The surface covered by this binder centred on an exposed helix of an NAD(P)H-dependent oxidoreductase from Snodgrassella, along with a neighbouring strand and nearby loops. The binder was a 65-residue minibinder. All structures and binding effects described here came from a model, so experiments might tell a different story.

Target sequence: MLIIIGHPDIEYSLVNKRWIEEVKKFPEKFTVHELYQSYPDGKIDVEKEQALVEVQGSLIWQFPVYWFNCPPLMKQWFDDVLTYGWAYGSRGTQLKDRKIGLAVSMGSLEQDYQAPYDLTAVLRPYEMTLHYVKANYQGAFSLFGANTDASLVTITPQAINQSAADFIEFLNKFYNMLNHEQGY

Starting binder sequence: SLDVNPYSEDLIVTLAIAAKNGIELDELAGGDPEQARRIRAALDVLVKRIPNPKIRALFERMRDR

Structure prediction before any mutation:
Amino acid sequence: MLIIIGHPDIEYSLVNKRWIEEVKKFPEKFTVHELYQSYPDGKIDVEKEQALVEVQGSLIWQFPVYWFNCPPLMKQWFDDVLTYGWAYGSRGTQLKDRKIGLAVSMGSLEQDYQAPYDLTAVLRPYEMTLHYVKANYQGAFSLFGANTDASLVTITPQAINQSAADFIEFLNKFYNMLNHEQGY
Amino acid sequence: SLDVNPYSEDLIVTLAIAAKNGIELDELAGGDPEQARRIRAALDVLVKRIPNPKIRALFERMRDR
């Protein structure tokens, strides 16, 4: 499973850093790819990104929600990597039927995400992207109250640690080793 | 010398691009038999993890040559 992370300041993230620390305990299952660390100049190597996706099975797109959207380099990854003849078009089948999920964190509380402006509405553009490339969307893993400002933190260290365990459970729902994939 | 960790993103990408371009394992090893052994062992691990059958077949061919 490939986890693509678009977090501009992961060292200062209470939640995203903790999730990645837990994932890294299982390197035989999970490959972590940090976009901002890999591309500090913002110049995405499309061949490299496509090769990494091609060798992996299921995918996670992981990011903090900033202004109801992903950070800029994660958006650039979608724009640059999801090319005609690779991700879409008659020959663009690399994401077809692939199990893909989202992992998102929000500094605001869940009560601040009210219908019609709930988290489902915020994540709909990513769901539409996955539908267009004919991927098998697995839903989103989410956590609210994950503010980096200590005066605004509403989540406990125990809840952060529990969220890391819950994240591994979420990933295991559609983790694919070769031995568990159809006919292997 | 190439860092031969089969869980390394850099190794996985390097091997995938090399395999797609038909680069042989001995060429990647720079003619070093011990490095070739380490790369072959990494390919054994990766073949078990790769769900894409086209990429798996390329890695199997690179390993078995």
């Amino acid at each position: 499973m490939l986890i693509i992370i678009g977090h501009p300041d992961i060292e200062y993230s209470l939640v995203n850093k903790r999730w990645i620390e837990e994932v890294k305990k299982f390197p035989e299952k999970f490959t972590v790819h940090e976009l901002y660390q890999s591309y500090p100049d913002g110049k995405i190597d499309v061949e490299k990104e496509q090769a990494l996706v091609e060798v992996q099975g299921s995918l996670i797109w992981q990011f903090p929600v900033y202004w109801f959207n992903c950070p800029p380099l994660m958006k650039q990854w979608f724009d640059d990597v999801l090319t005609y003849g690779w991700a879409y078009g008659s020959r663009g089948t690399q994401l077809k039927d692939r199990k893909i999920g989202l992992a998102v964190s929000m500094g605001s509380l869940e009560q601040d995400y009210q219908a019609p402006y709930d988290l489902t509405a915020v994540l709909r553009p990513y769901e539409m992207t996955l539908h267009y490339v004919k991927a098998n969307y697995q839903g989103a893993f989410s956590l609210f109250g994950a503010n980096t400002d200590a005066s605004l933190v509403t989540i406990t260290p125990q809840a952060i640690n529990q969220s890391a365990a819950d994240f591994i459970e979420f990933l295991n729902k559609f983790y694919n080793m070769l031995n568990h994939e159809q006919g292997y | 010398s190439l860092d031969v960790n089969p869980y390394s993103e850099d190794l996985i990408v390097t091997l995938a691009i090399a395999a797609k371009n038909g680069i042989e394992l001995d060429e990647l090893a720079g003619g070093d038999p011990e490095q070739a052994r380490r790369i072959r062992a990494a390919l054994d691990v990766l073949v078990k993890r790769i769900p894409n059958p086209k990429i798996r077949a390329l890695f199997e061919r690179m390993r078995d040559r």

In the starting design, binder helix 1 lay against target His33, Lys48, Leu52, Glu54 and Val55, while helix 4 and the loop before it covered target residues 54 to 57. Each mutant was made from, and compared with, the working design, meaning the best one up to that point.

I50V, in the loop before helix 4, left predicted affinity about the same. Valine rested on target Val55 as isoleucine had, suggesting that the extra carbon was dispensable. Binder Pro53 also picked up a contact with target Tyr184.

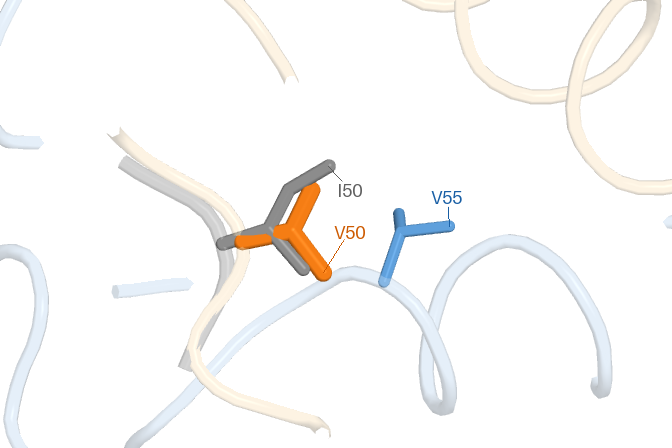
I50V beside target Val55, with the old side chain in gray, the new one in orange and the target in blue. Here and below, any dashes link polar atoms that lie close in one sampled model; the text goes by what most predictions agree on, which may be fewer bonds.

With R56P, in helix 4, the modelled interaction was essentially unchanged. The arginine had only grazed target Leu178 and Tyr184, so there was probably little to lose. Proline made no lasting contact, although binder Pro51 now met target Tyr184.

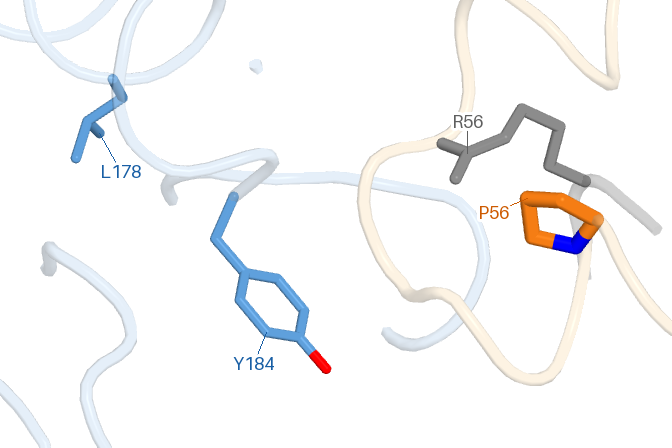
R56P with target Leu178 and Tyr184.

The helix 1 mutant I12F was expected to be a weaker binder. Isoleucine had sat against target Val55, whereas the phenylalanine could not be placed reliably. The ring may have been too bulky, but that remained a guess.

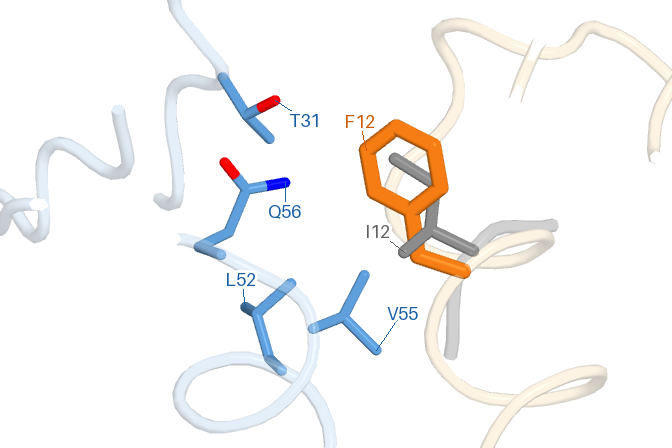
I12F with target Thr31, Leu52, Val55 and Gln56.

D10T, also in helix 1, made no real difference to predicted affinity. At this stage the aspartate only brushed target Lys48, and threonine had no consistent partner.

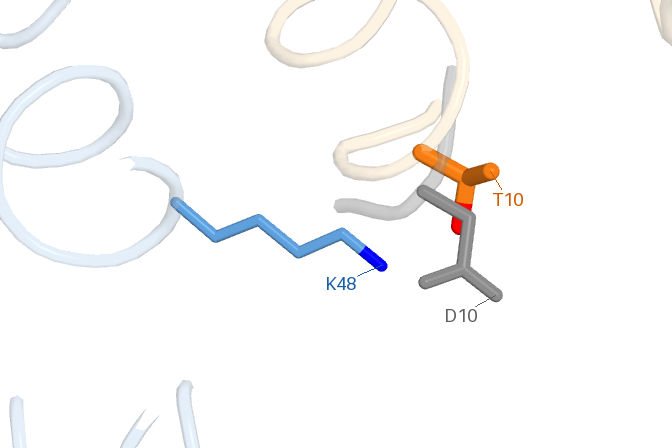
D10T with target Lys48.

Predicted affinity decreased with I50W. The loop isoleucine had leaned on target Val55, and the position of the tryptophan was uncertain. Since valine had been tolerated, a lack of room for the large indole ring seemed plausible.

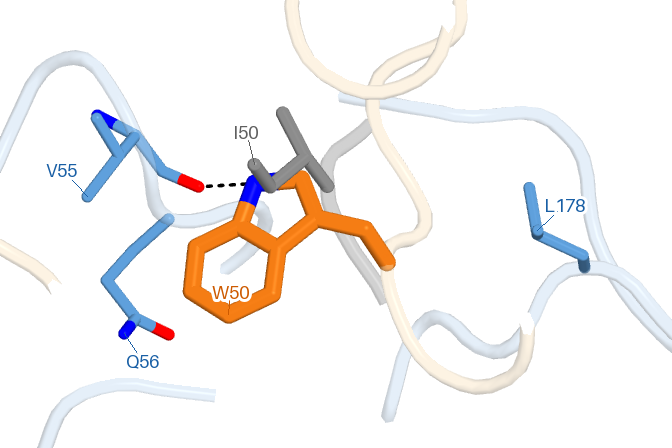
I50W with target Val55, Gln56 and Leu178.

V13Q, in helix 1, was expected to bind about as well as the working design. Glutamine kept valine's contacts with target Lys48 and Leu52 and added a hydrogen bond to the Lys48 backbone. However, binder Ile12 came away from target Val55, perhaps offsetting that gain.

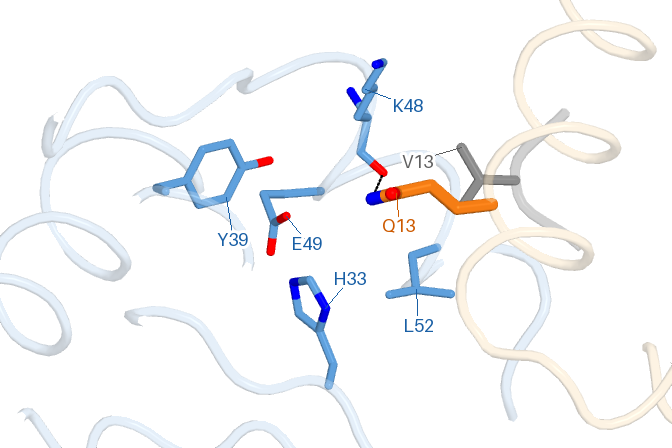
V13Q with target His33, Tyr39, Lys48, Glu49 and Leu52.

The modelled interaction held level with N52Q, in the loop before helix 4. Asparagine had hydrogen-bonded to the backbone of target Glu54, while the longer glutamine only skimmed target Glu54, Gln56 and Arg98. Binder Ile55 also lost touch with Glu54. The contacts did not explain why these losses cost so little.

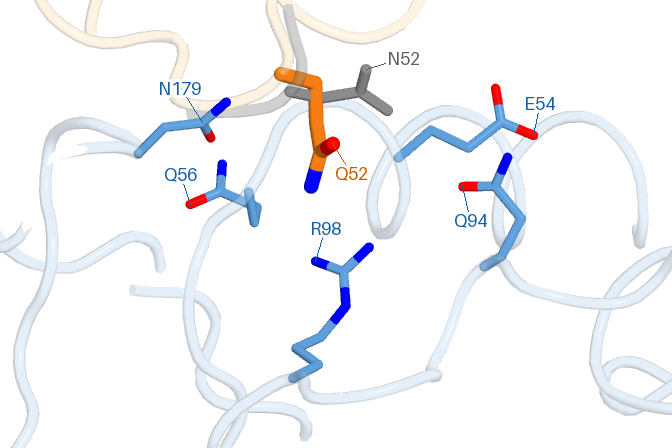
N52Q with target Glu54, Gln56, Gln94, Arg98 and Asn179.

Y7N, in the loop before helix 1, had no appreciable effect on predicted affinity. Tyrosine had lain against target Pro27 and Glu28, and asparagine held on to neither, so that patch of packing apparently contributed little.

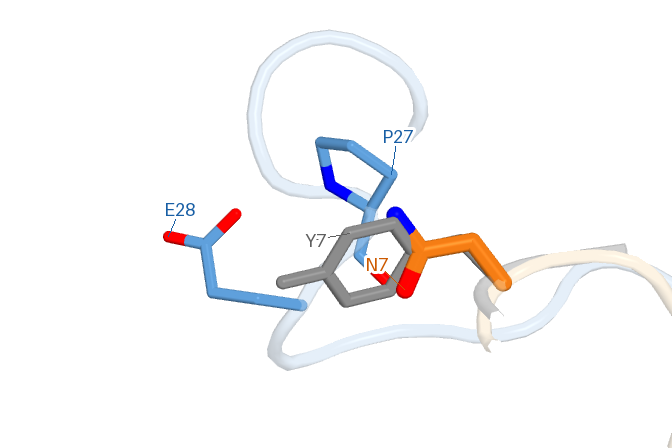
Y7N with target Pro27 and Glu28.

For R49H, in helix 3, predicted affinity stayed roughly where it was. Arginine's glancing contacts with target Pro27, Glu28 and Thr31 gave way to equally light ones with Glu28 and Met177. Elsewhere, binder Arg56 gained a salt bridge to target Glu181, and binder Ile55 left target Glu54. The starting sequence remained the working design.

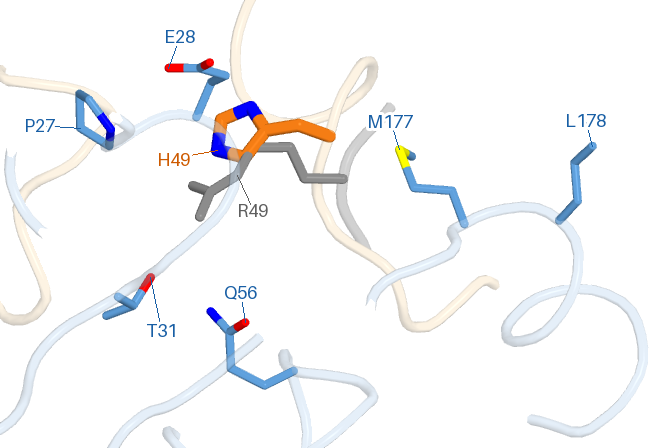
R49H with target Pro27, Glu28, Thr31, Gln56, Met177 and Leu178.

N21R, in helix 1, increased predicted affinity. Asparagine had lacked a stable partner, but arginine formed a salt bridge with Glu47 on the target helix. Its length and positive charge probably let it reach an acidic group that the short amide could not. This mutant became the working design.

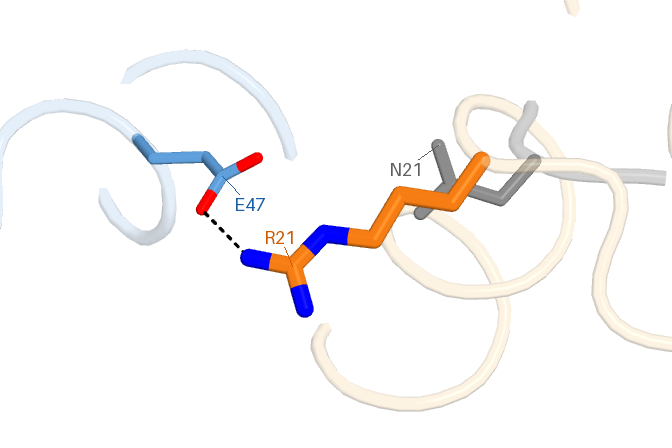
N21R with target Glu47.

With A16F, in helix 1, the modelled interaction got weaker. Alanine had made only faint contact with target Ala51 and Val55. Phenylalanine pressed on both and on Glu54, but binder Phe59 lost its place on Val55. The ring may have crowded out existing packing.

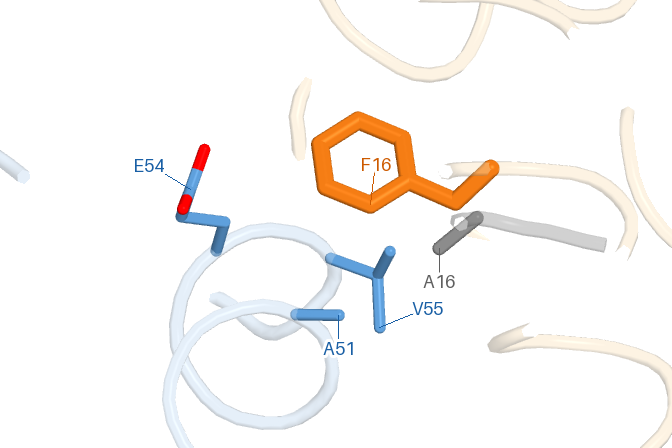
A16F with target Ala51, Glu54 and Val55.

The double mutant V13A+I50T was expected to be a stronger binder. In helix 1, alanine still touched target Lys48 and Leu52, and in the loop, threonine still touched Val55. The gains appeared elsewhere: binder Ile12 reached target Leu52, binder Arg49 hydrogen-bonded to target Thr31, and binder Pro53 met target Tyr184. Smaller side chains may have let the surfaces settle together, though neither mutation could be credited alone. Both were carried forward.

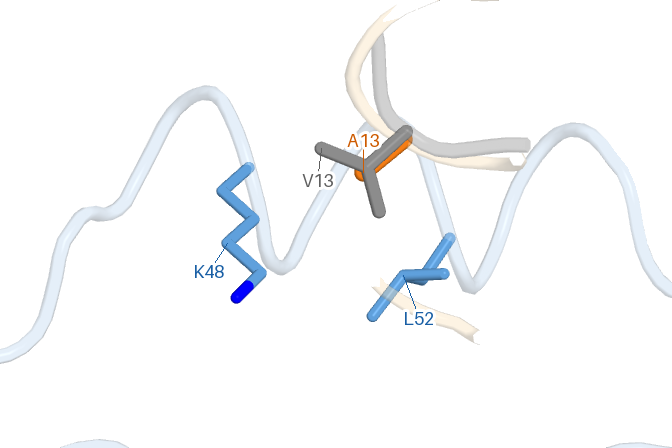
V13A with target Lys48 and Leu52.

The modelled interaction got stronger with E9S, in helix 1. Glutamate lay against target His33 and Leu52 but no longer made the hydrogen bond to His33 seen in the starting design. Serine kept the packing and restored that bond, and binder Ile17 came to rest on target Lys48. A compact hydroxyl side chain seemed to fit beside the strand better than a long acid. E9S joined the working design.

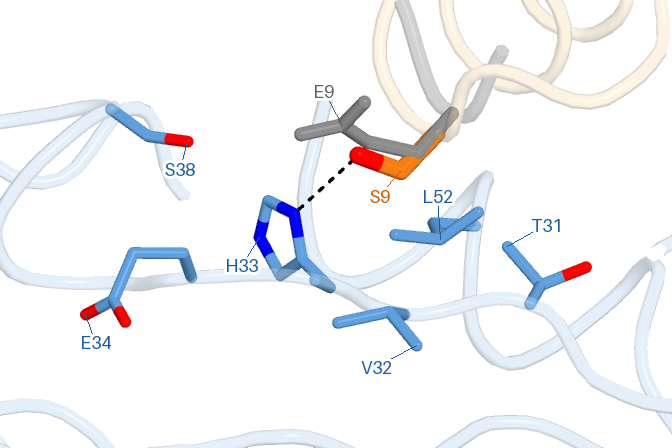
E9S with target Thr31, Val32, His33, Glu34, Ser38 and Leu52.

D10Q+A13E, both in helix 1, decreased predicted affinity. By now binder Asp10 formed a salt bridge with target Lys48, which glutamine exchanged for a hydrogen bond to target Ser38. Glutamate at position 13 kept alanine's contact with Lys48 and also touched target Leu52, but brought its negative charge close to target Glu49. The lost bridge, the repulsion or both could have been responsible.

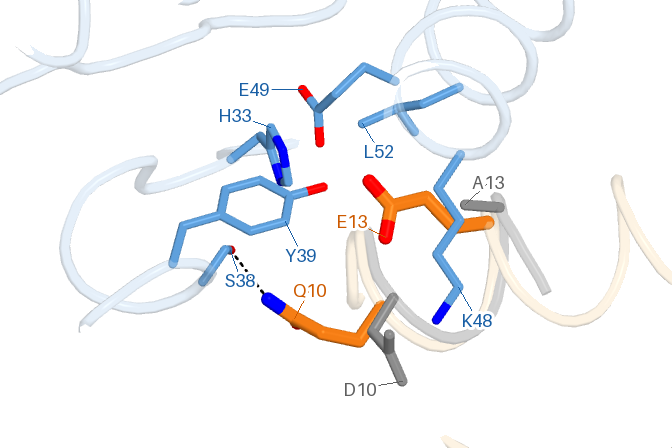
D10Q+A13E with target His33, Ser38, Tyr39, Lys48, Glu49 and Leu52.

The loop mutant N52H was expected to be a much weaker binder. Histidine gave up the hydrogen bond to the target Glu54 backbone and lay against target Tyr184 instead. Binder Ile12 lost target Val55, while binder Ala16 gained target Ala51. Because N52Q had lost the same bond without penalty in an earlier background, the ring may have done further harm by shifting how the binder sat.

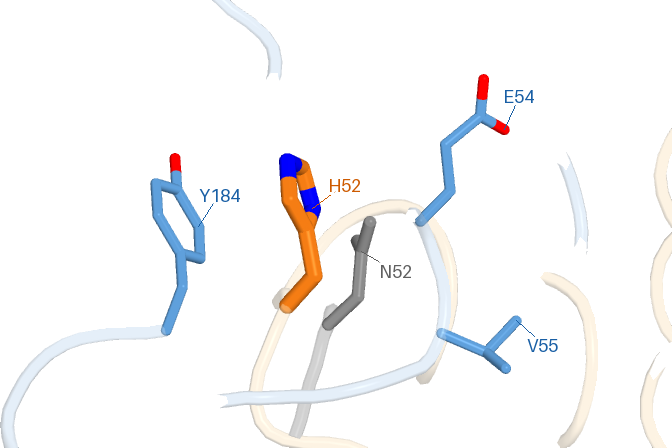
N52H with target Glu54, Val55 and Tyr184.

Predicted affinity decreased sharply for A16L+K20T, in helix 1. Leucine made fuller contact with target Ala51 and Val55 than alanine had, but threonine offered nothing in place of lysine's salt bridge to target Glu54. Binder Thr50, Pro51 and Asn52 also let go of target Val55, Gly57 and Glu54, respectively. Crowding at position 16 would fit with A16F, but it could not be separated from the loss of the lysine.

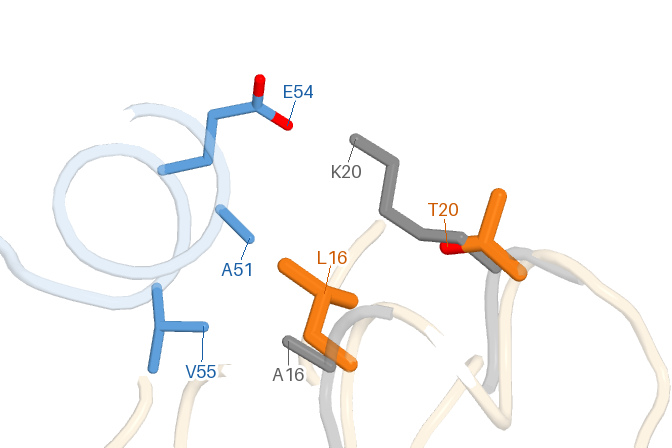
A16L+K20T with target Ala51, Glu54 and Val55.

I55L, in helix 4, made the modelled interaction weaker. Both side chains sat against target Glu54 and Val55, so the contacts offered no explanation. Isoleucine's branching may simply have matched the surface better.

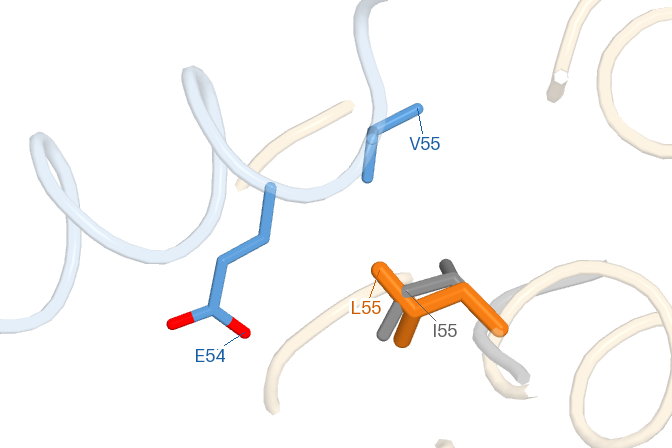
I55L with target Glu54 and Val55.

With I12S, in helix 1, the modelled interaction got far weaker. Isoleucine had nestled against target Leu52 and Val55, and serine hardly reached either, although binder Ala13 regained contact with Leu52. A small polar side chain probably left this hydrophobic patch poorly covered.

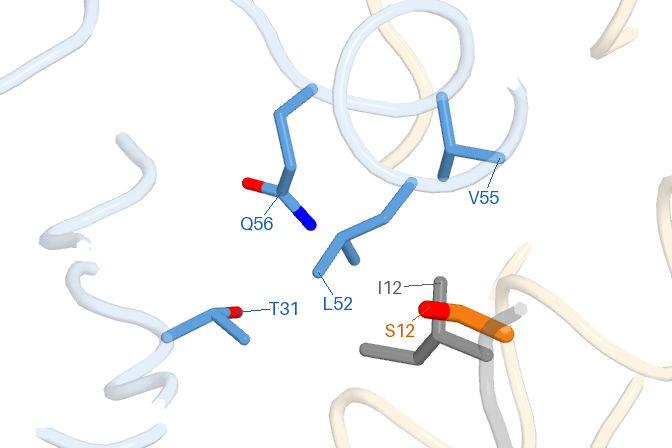
I12S with target Thr31, Leu52, Val55 and Gln56.

The best design of the series was E9S+V13A+N21R+I50T, which had a confidently predicted interface and was expected to be a much stronger binder than the start.

Final binder sequence: SLDVNPYSSDLIATLAIAAKRGIELDELAGGDPEQARRIRAALDVLVKRTPNPKIRALFERMRDR

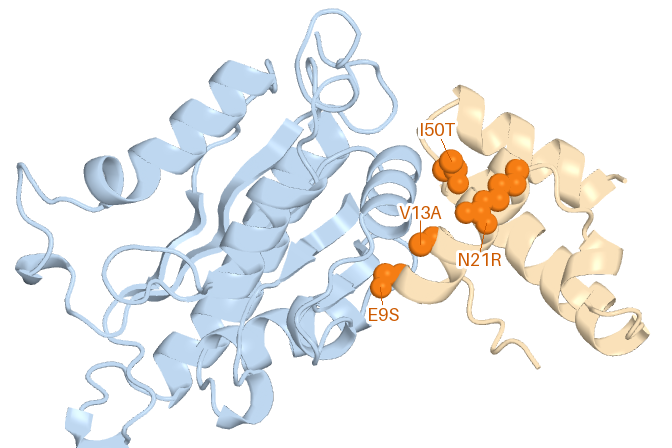
The final complex, with the target in pale blue, the binder in pale orange and the side chains that differ from the start as orange spheres.

Overall, the predictions favored a closely fitted hydrophobic centre over target Leu52 and Val55, supplied by binder Ile12, Ile55 and Phe59. Around it, they favored complementary charges along helix 1, with binder Asp10, Lys20 and Arg21 facing target Lys48, Glu54 and Glu47, although only Arg21 showed its benefit in isolation. Small side chains suited the close approaches: serine at binder position 9 to hydrogen-bond with target His33, alanine at 16, and, as a pair, alanine at 13 and threonine at 50. Binder Asn52 held its loop against the target backbone.

The changes to avoid, by these predictions, were aromatic rings at binder positions 12, 16, 50 and 52, a small polar residue at 12, and even leucine at 55. On the less direct evidence of the double mutants, they also argued against placing an acid near target Glu49 or giving up the salt bridges to target Lys48 and Glu54.